User: The target is the BIG2 domain-containing protein from Brevibacillus panacihumi.

Target sequence: MMRLLFIDPHVRFVELTYGSFSFVTVITGKQVSMSISVIEERILELLSSNKNFVKLSVDNEQSITLNALYNDRTKADVSDEAKWTSSDEGIAVVKDGVITAISSGEVEIIAEYQGKTVTIYVTVTK

Starting nanobody, numbered sequentially along the chain: QVQLVESGGGLVQAGGSLRLSCAASGSLTSNNIMGWYRQAPGKQRELVAAINSGGETVYADSVKGRFTLSRDNAKNTVYLQMNSLKPEDTAVYYCNVQDGRRYWGQGTQVTVSS

Modelled complex:
């Protein structure tokens, strides 16, 4: 979303999709300059993990890589930026994509990033 | 946007079989997971089985050996074959698809009479 602030009736709106511009105006006989930057907003198209199904022994850990693919085709590892939740922290806990097995059972680990989710199904054995 | 069409529920005697199917409309990525959850009255919704596009599966311990989940990737359809049904399997069964979001079917009743 792009918005331009109208500050002075002598300043004309400039239509830009992206980029930066500067303009100079005069207020009370003094030159005043300002810069406005229009930052390209990347849109998350795909959120994926390197594993969906994990089997893990109690006390062991498994690292999950969570990748974002954006509309400009750039990719990023967002494992430490995502919100990670466990459906049962008595069975397994998660932080920044690292799953730690606590006790035997079955649990869902859910990662959420920018409105998209990925589920990892975890089975913990003794 | 994904819409799910479920079929195959109903009433069956203990020891009998049912086959549930769920077709997903729309385009799915290669990172999708399809499956079934169930919820009995007074209980929390629980996973029954899930399958990814590569054919890997997970089953709840309570259904292992009795239920088989399979998928037809060309039709984006998942099938749950339920054999040796017990009264404890009575629940509303929900199709679930995960592909960036979680999508749920409307649910289909499975009732297993003794």
């Amino acid at each position: 979303m792009m918005r331009l602030l109208f500050i002075d009736p002598h300043v004309r709106f400039v239509e830009l999709t992206y980029g930066s511009f500067s303009f100079v105006t005069v207020i009370t006989g003094k030159q005043v300059s300002m810069s406005i930057s229009v930052i390209e907003e990347r849109i998350l198209e795909l959120l994926s993990s390197n594993k969906n199904f994990v089997k893990l022994s109690v006390d062991n850990e498994q690292s999950i890589t969570l990748n974002a693919l954006y509309n400009d085709r750039t990719k990023a590892d967002v494992s430490d930026e995502a919100k990670w939740t466990s459906s049962d922290e008595g069975i397994a806990v998660v932080k920044d994509g690292v799953i730690t097995a606590i006790s035997s059972g079955e649990v869902e680990i859910i990662a959420e990033y920018q409105g998209k989710t990925v589920t990892i199904y975890v089975t913990v054995t003794k | 946007q994904v819409q799910l069409v479920e079929s195959g529920g109903g009433l069956v005697q203990a020891g009998g079989s049912l086959r549930l199917s769920c077709a997903a409309s729309g385009s799915l990525t290669s990172n999708n997971i399809m499956g079934w959850y169930r919820q009995a009255p007074g209980k929390q919704r629980e996973l029954v089985a899930a399958i990814n596009s590569g054919g890997e599966t997970v089953y709840a311990d309570s259904v292992k050996g009795r239920f088989t989940l399979s998928r037809d990737n060309a039709k984006n359809t998942v099938y749950l074959q339920m054999n040796s049904l017990k009264p404890e399997d009575t629940a509303v069964y929900y199709c679930n698809v995960q592909d960036g979001r979680r999508y749920w079917g409307q649910g289909t009743q499975v009732t297993v009479s003794s």

All structures and binding outcomes discussed here are computed, not measured.

In the first trial, what do the binder changes Ile33→Leu and Asn52→Ile do?

Model: The variant is far inferior by the score to the starting design, our reference. Binder Ile33 originally rests against target Asn52, Phe53 and Tyr121, and binder Asn52 against Phe53. The variant cannot be placed reliably, so neither change can be singled out.

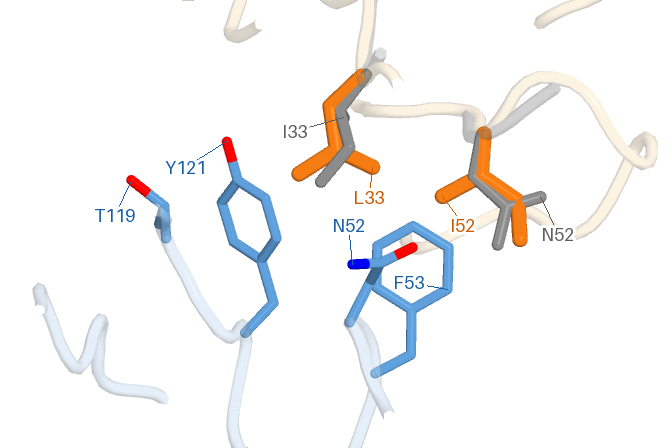
Ile33→Leu and Asn52→Ile on the reference pose, with old side chains gray, new ones orange, and target Asn52, Phe53, Thr119 and Tyr121 blue. In every panel, a dashed line is a polar contact in that particular model; the description keeps to bonds found in a majority of the models.

User: What about Asn52→Asp, Val58→Phe and Gln98→Phe?

Model: By the score, this is far inferior. The original residues touch target Phe53, Tyr121 and Thr119 between them. With no dependable pose for the variant, the cause stays open.

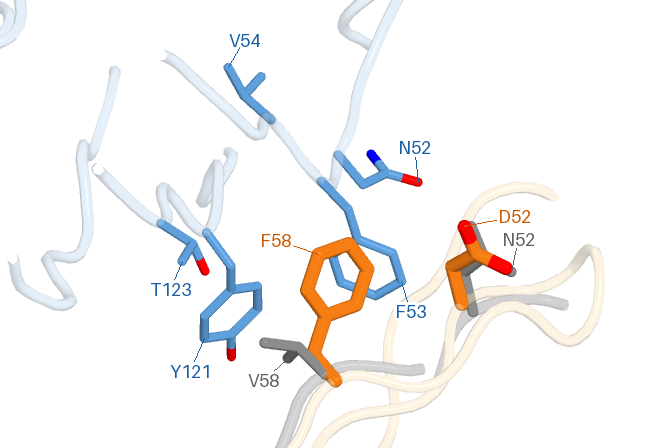
Val58→Phe and Asn52→Asp on the reference pose, near target Phe53 and Tyr121.

User: And Gln98→Tyr alone?

Model: It is also far inferior. Gln98, in CDR3, lies against target Thr119. A ring may be too bulky there, though the variant's placement is uncertain.

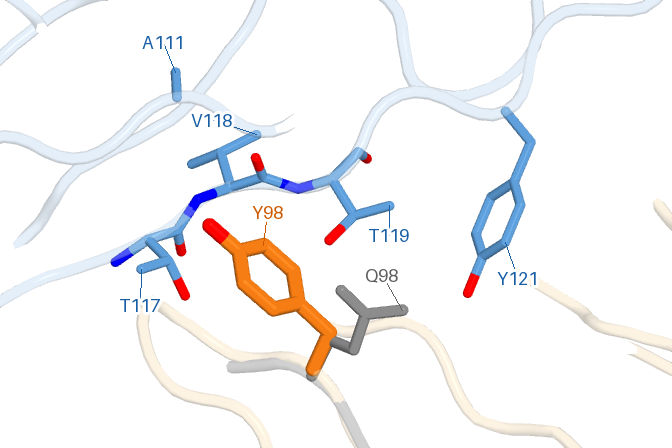
Gln98→Tyr on the reference pose, near target Thr119 and Tyr121.

User: How does Asn52→Leu fare?

Model: It scores as far inferior. Binder Asn52, in CDR2, meets target Phe53. Leucine gives no trustworthy pose, suggesting that an aromatic neighbour does not make this a hydrophobic site.

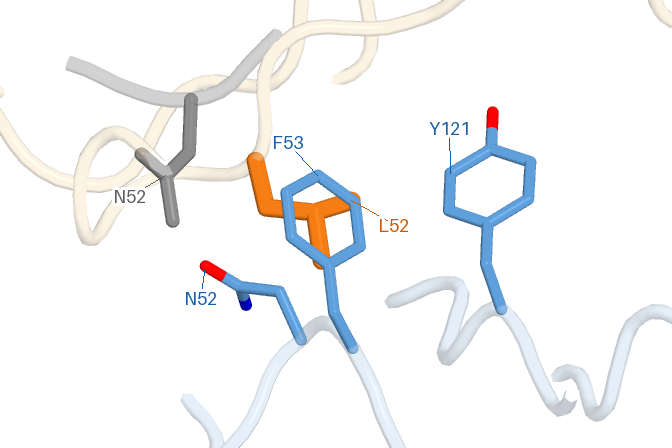
Asn52→Leu on the reference pose, near target Asn52 and Phe53.

User: What happens with Ile33→Arg and Thr57→Asp?

Model: The pair is far inferior. Binder Thr57 only grazes target Phe53, while Ile33 sits against Phe53 and Tyr121. Charge may suit this aromatic patch poorly, but no reliable structure confirms that.

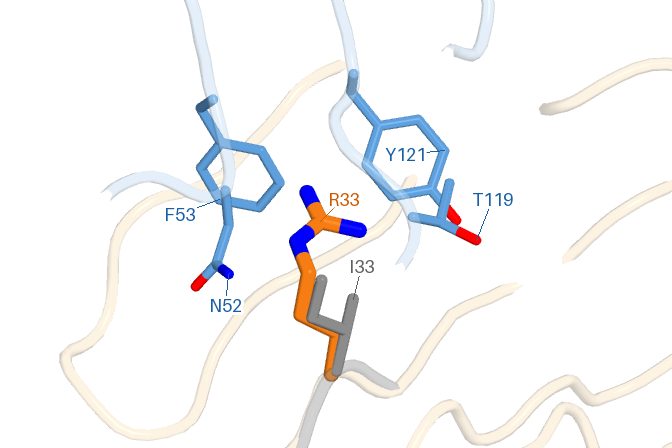
Ile33→Arg on the reference pose, near target Phe53 and Tyr121.

User: And Asn31→Asp with Gly100→Lys?

Model: That design is far inferior by the score. Neither original residue touches the target steadily and the new pose is uncertain, so contacts do not explain it.

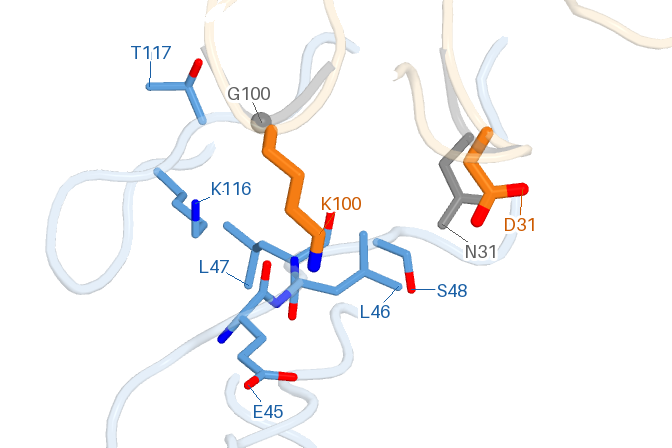
Gly100→Lys and Asn31→Asp on the reference pose, near target Leu46 and Lys116.

User: What does Arg102→Met do?

Model: The result is inferior to the reference. Both side chains merely brush target Thr117 and Thr119, leaving the decline unexplained.

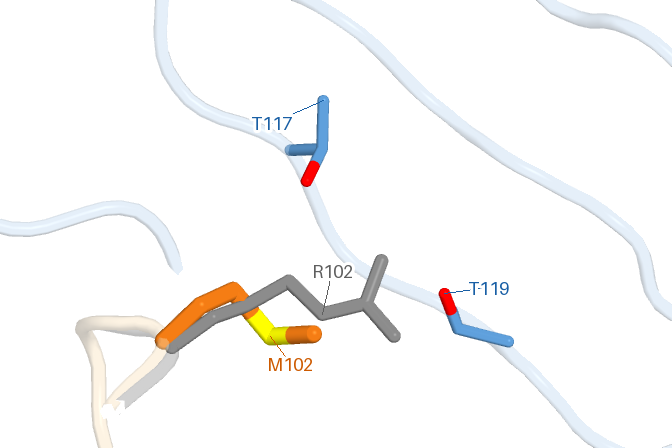
Arg102→Met, overlaid on the variant's pose, beside target Thr117 and Thr119.

User: How about Val58→Phe with Gly100→Asn?

Model: This is superior by the score and becomes the reference. Phe58 keeps valine's contacts with target Phe53 and Tyr121 and also reaches Val122. Where glycine had no stable contact, Asn100 hydrogen-bonds to the backbone of target Glu45 and Leu47, lies against Leu46 and Lys116, and pairs backbone to backbone with Thr117. Binder Asn52 also gains a hydrogen bond to target Asn52. Either change, or both, could account for the gain.

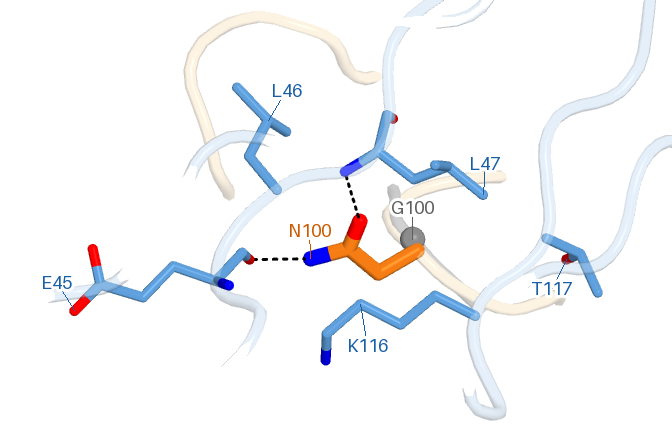
Gly100→Asn among target Glu45, Leu46, Leu47, Lys116 and Thr117.

User: What comes of Ala50→Val?

Model: It proves superior and is carried forward. Both residues touch target Phe53 and Tyr121, but valine probably fills the space beside those rings better. Binder Asn100 also adjusts, trading a hydrogen bond to the target backbone at Glu45 for one at Thr117.

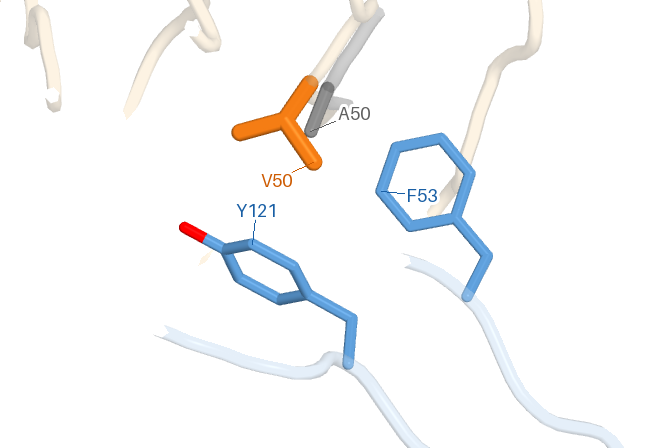
Ala50→Val against target Phe53 and Tyr121.

User: And Gln98→Lys?

Model: By the score it is far inferior. Gln98 hydrogen-bonds to target Thr119 and Tyr121 in this reference, whereas lysine bonds to Thr117. Binder Tyr37 loses its bond to target Tyr121, and binder Asn100 its hold on target Leu47. In this setting, lysine appears to unsettle the surrounding network.

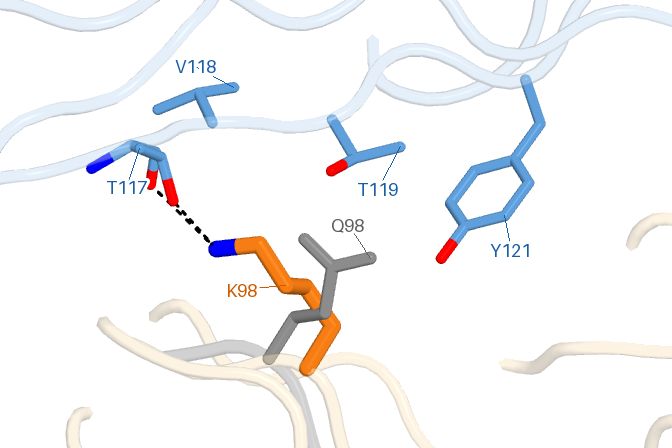
Gln98→Lys beside target Thr117, Thr119 and Tyr121.

User: What if Thr29→Ser, Asn52→Asp and Gln98→Lys come together?

Model: The combination is far inferior. Ser29 retains little of threonine's contact with target Leu46, while Asp52 preserves asparagine's contacts. Lys98 again turns to target Thr117 and the same neighbouring hydrogen bonds disappear, suggesting the same problem.

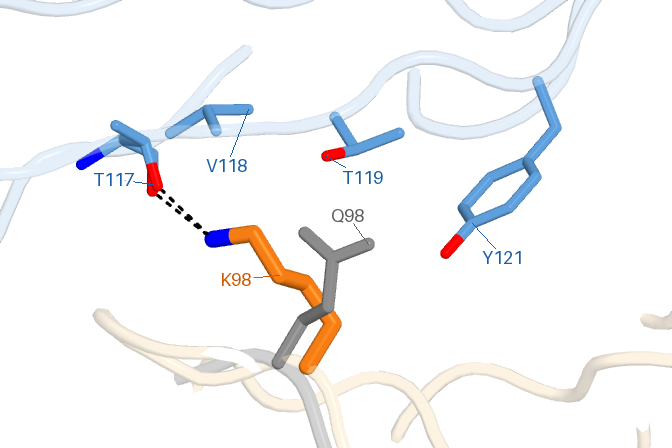
Gln98→Lys with target Thr117, Val118, Thr119 and Tyr121.

User: How do Thr29→Met, Thr57→Ile and Asn100→Trp fare?

Model: They give a far inferior score. Trp100 leans on target Leu46 and Leu69 but gives up asparagine's hydrogen bonds to the backbone. Met29 leaves target Leu46, and position 57 stays marginal. The lost bonds are a plausible cause, though not an isolated one.

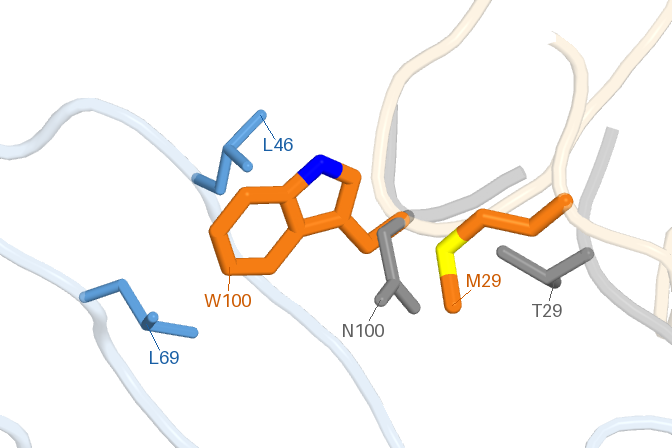
Asn100→Trp and Thr29→Met, overlaid on the variant's pose, near target Leu46 and Leu69.

User: What about Val50→Ala, Glu56→Asp and Asn100→Gly?

Model: This variant is far inferior. Positions 50 and 56 keep their target partners, but Gly100 retains only the backbone pairing with target Thr117. Removing the amide and undoing the favorable valine probably both contribute.

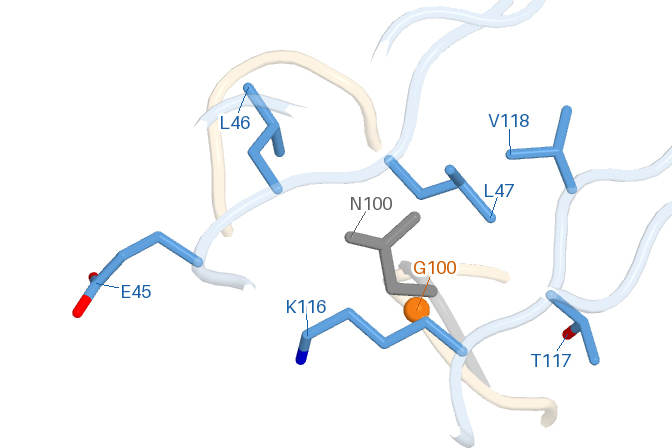
Asn100→Gly near target Leu47, Lys116 and Thr117.

User: And Ile33→Phe, Asn100→Thr and Arg101→Tyr?

Model: The score rates them far inferior. In the reference, Ile33 contacts target Asn52 and Tyr121, Asn100 holds the target backbone, and Arg101 skims Thr117. No credible pose emerges to separate the effects.

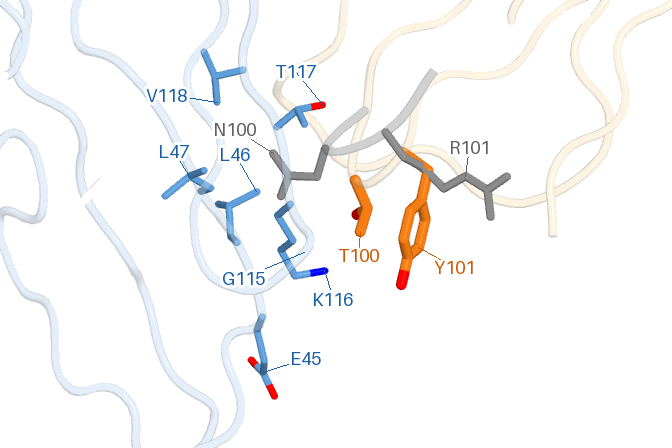
Asn100→Thr and Arg101→Tyr on the reference pose, near target Leu47, Lys116 and Thr117.

User: What does Asn52→Leu do on this reference?

Model: Once more it is far inferior. Binder Asn52 now hydrogen-bonds to target Asn52 as well as touching Phe53. Leucine cannot be placed with confidence, and its branched shape or lack of polarity may be responsible.

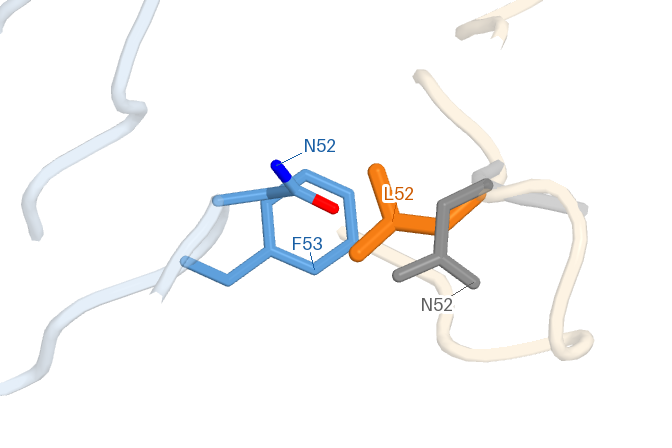
Asn52→Leu on the reference pose, beside target Asn52 and Phe53.

User: How about Asn52→Asp, Gln98→Lys and Arg102→Ser?

Model: Together they are superior by the score, and all three enter the reference. Asp52 stays against target Phe53 but loses the bond to target Asn52. Ser102 leaves the interface, giving up the salt bridge that arginine had by now formed with target Glu108. Lys98 rests on target Thr119 and hydrogen-bonds to Tyr121, instead of turning to Thr117.

Both earlier Lys98 variants kept Arg102, so removing a nearby positive charge may let lysine settle. That is an inference, as Ser102 is not tested alone.

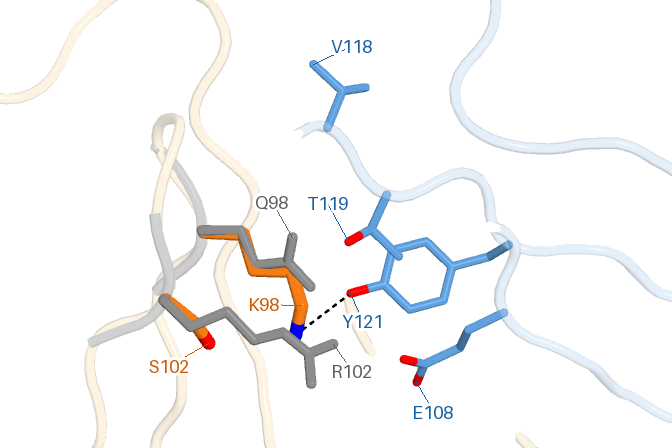
Gln98→Lys and Arg102→Ser near target Glu108, Thr119 and Tyr121.

User: What follows from Asp52→Asn?

Model: The two are about level by the score, so Asp52 stays. Asparagine keeps the contact with target Phe53 and restores the hydrogen bond to target Asn52, which apparently adds little.

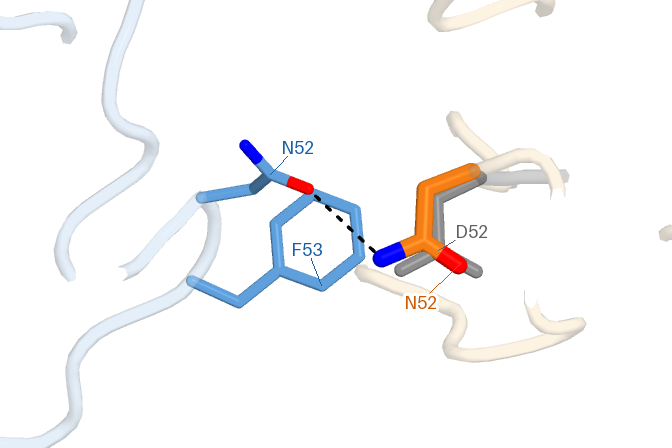
Asp52→Asn beside target Asn52 and Phe53.

User: And Val50→Leu with Asn100→Ser?

Model: That pair is far inferior. Leu50 still meets target Phe53 and Tyr121, but Ser100 keeps none of asparagine's contacts. Binder Thr29, Ile33 and Tyr37 also lose interactions. Serine may be too short, leucine too large, or both.

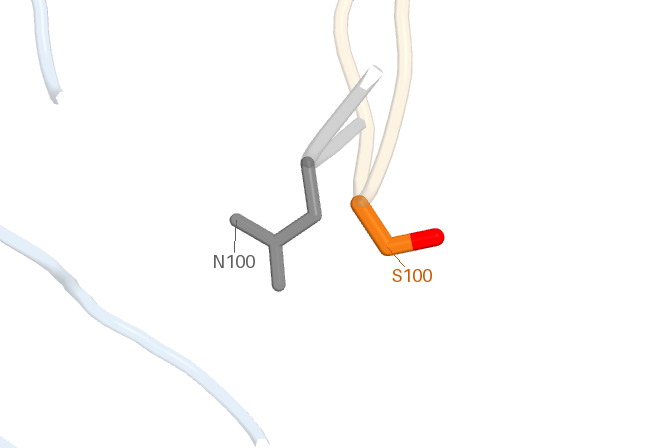
Asn100→Ser, overlaid on the variant's pose, with no target residue close enough to draw.

User: What do Glu56→Asn, Thr57→Ile and Asn100→Phe do?

Model: They leave the design far inferior by the score. Positions 56 and 57 meet target Phe53 much as before. Phe100 touches target Leu46 without asparagine's hydrogen bonds, and binder Tyr37 loses its bond to target Glu108. As with tryptophan, a ring seems a poor substitute for the amide.

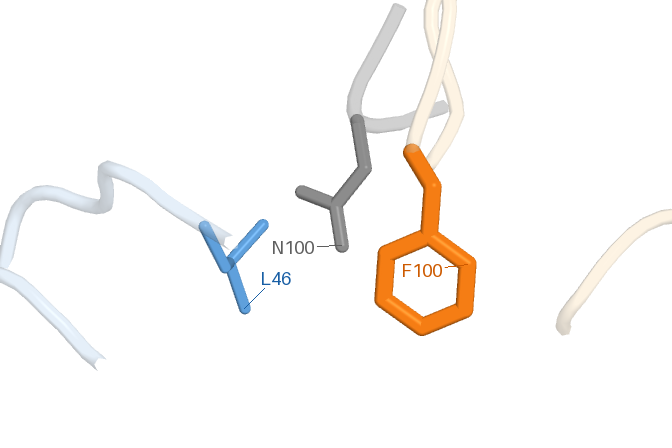
Asn100→Phe, overlaid on the variant's pose, beside target Leu46.

User: Which design is best overall, and what does this target want?

Model: The best carries Ala50→Val, Asn52→Asp, Val58→Phe, Gln98→Lys, Gly100→Asn and Arg102→Ser. It is far superior to the start by the score, with a confidently predicted interface.

Its sequence: QVQLVESGGGLVQAGGSLRLSCAASGSLTSNNIMGWYRQAPGKQRELVAVIDSGGETFYADSVKGRFTLSRDNAKNTVYLQMNSLKPEDTAVYYCNVKDNRSYWGQGTQVTVSS

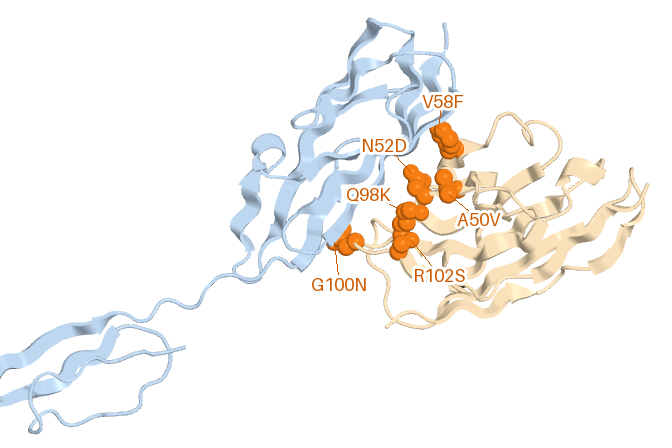
The final complex, with the target pale blue, the binder pale orange and changed side chains as orange spheres.

The predictions favor hydrophobic cover for target Phe53 and Tyr121, supplied by binder Ile33, Leu47, Val50 and Phe58. Of the changes there, only valine's benefit is isolated. They also favor polar anchors: binder Asn100 bonding to the backbone of target Leu47 and Thr117, and framework Tyr37 bonding to target Glu108 and Tyr121.

Binder position 52 accepts a small polar residue, asparagine or aspartate. Position 98 suits a flexible hydrogen-bond donor facing target Thr119 and Tyr121, either glutamine or lysine accompanied by Ser102.

The predictions disfavor leucine at 52, aromatic rings at 98, and Lys98 alongside Arg102. Every variant replacing Ile33 or Asn100 is also far inferior, although each carries other changes, so keeping both is the cautious choice.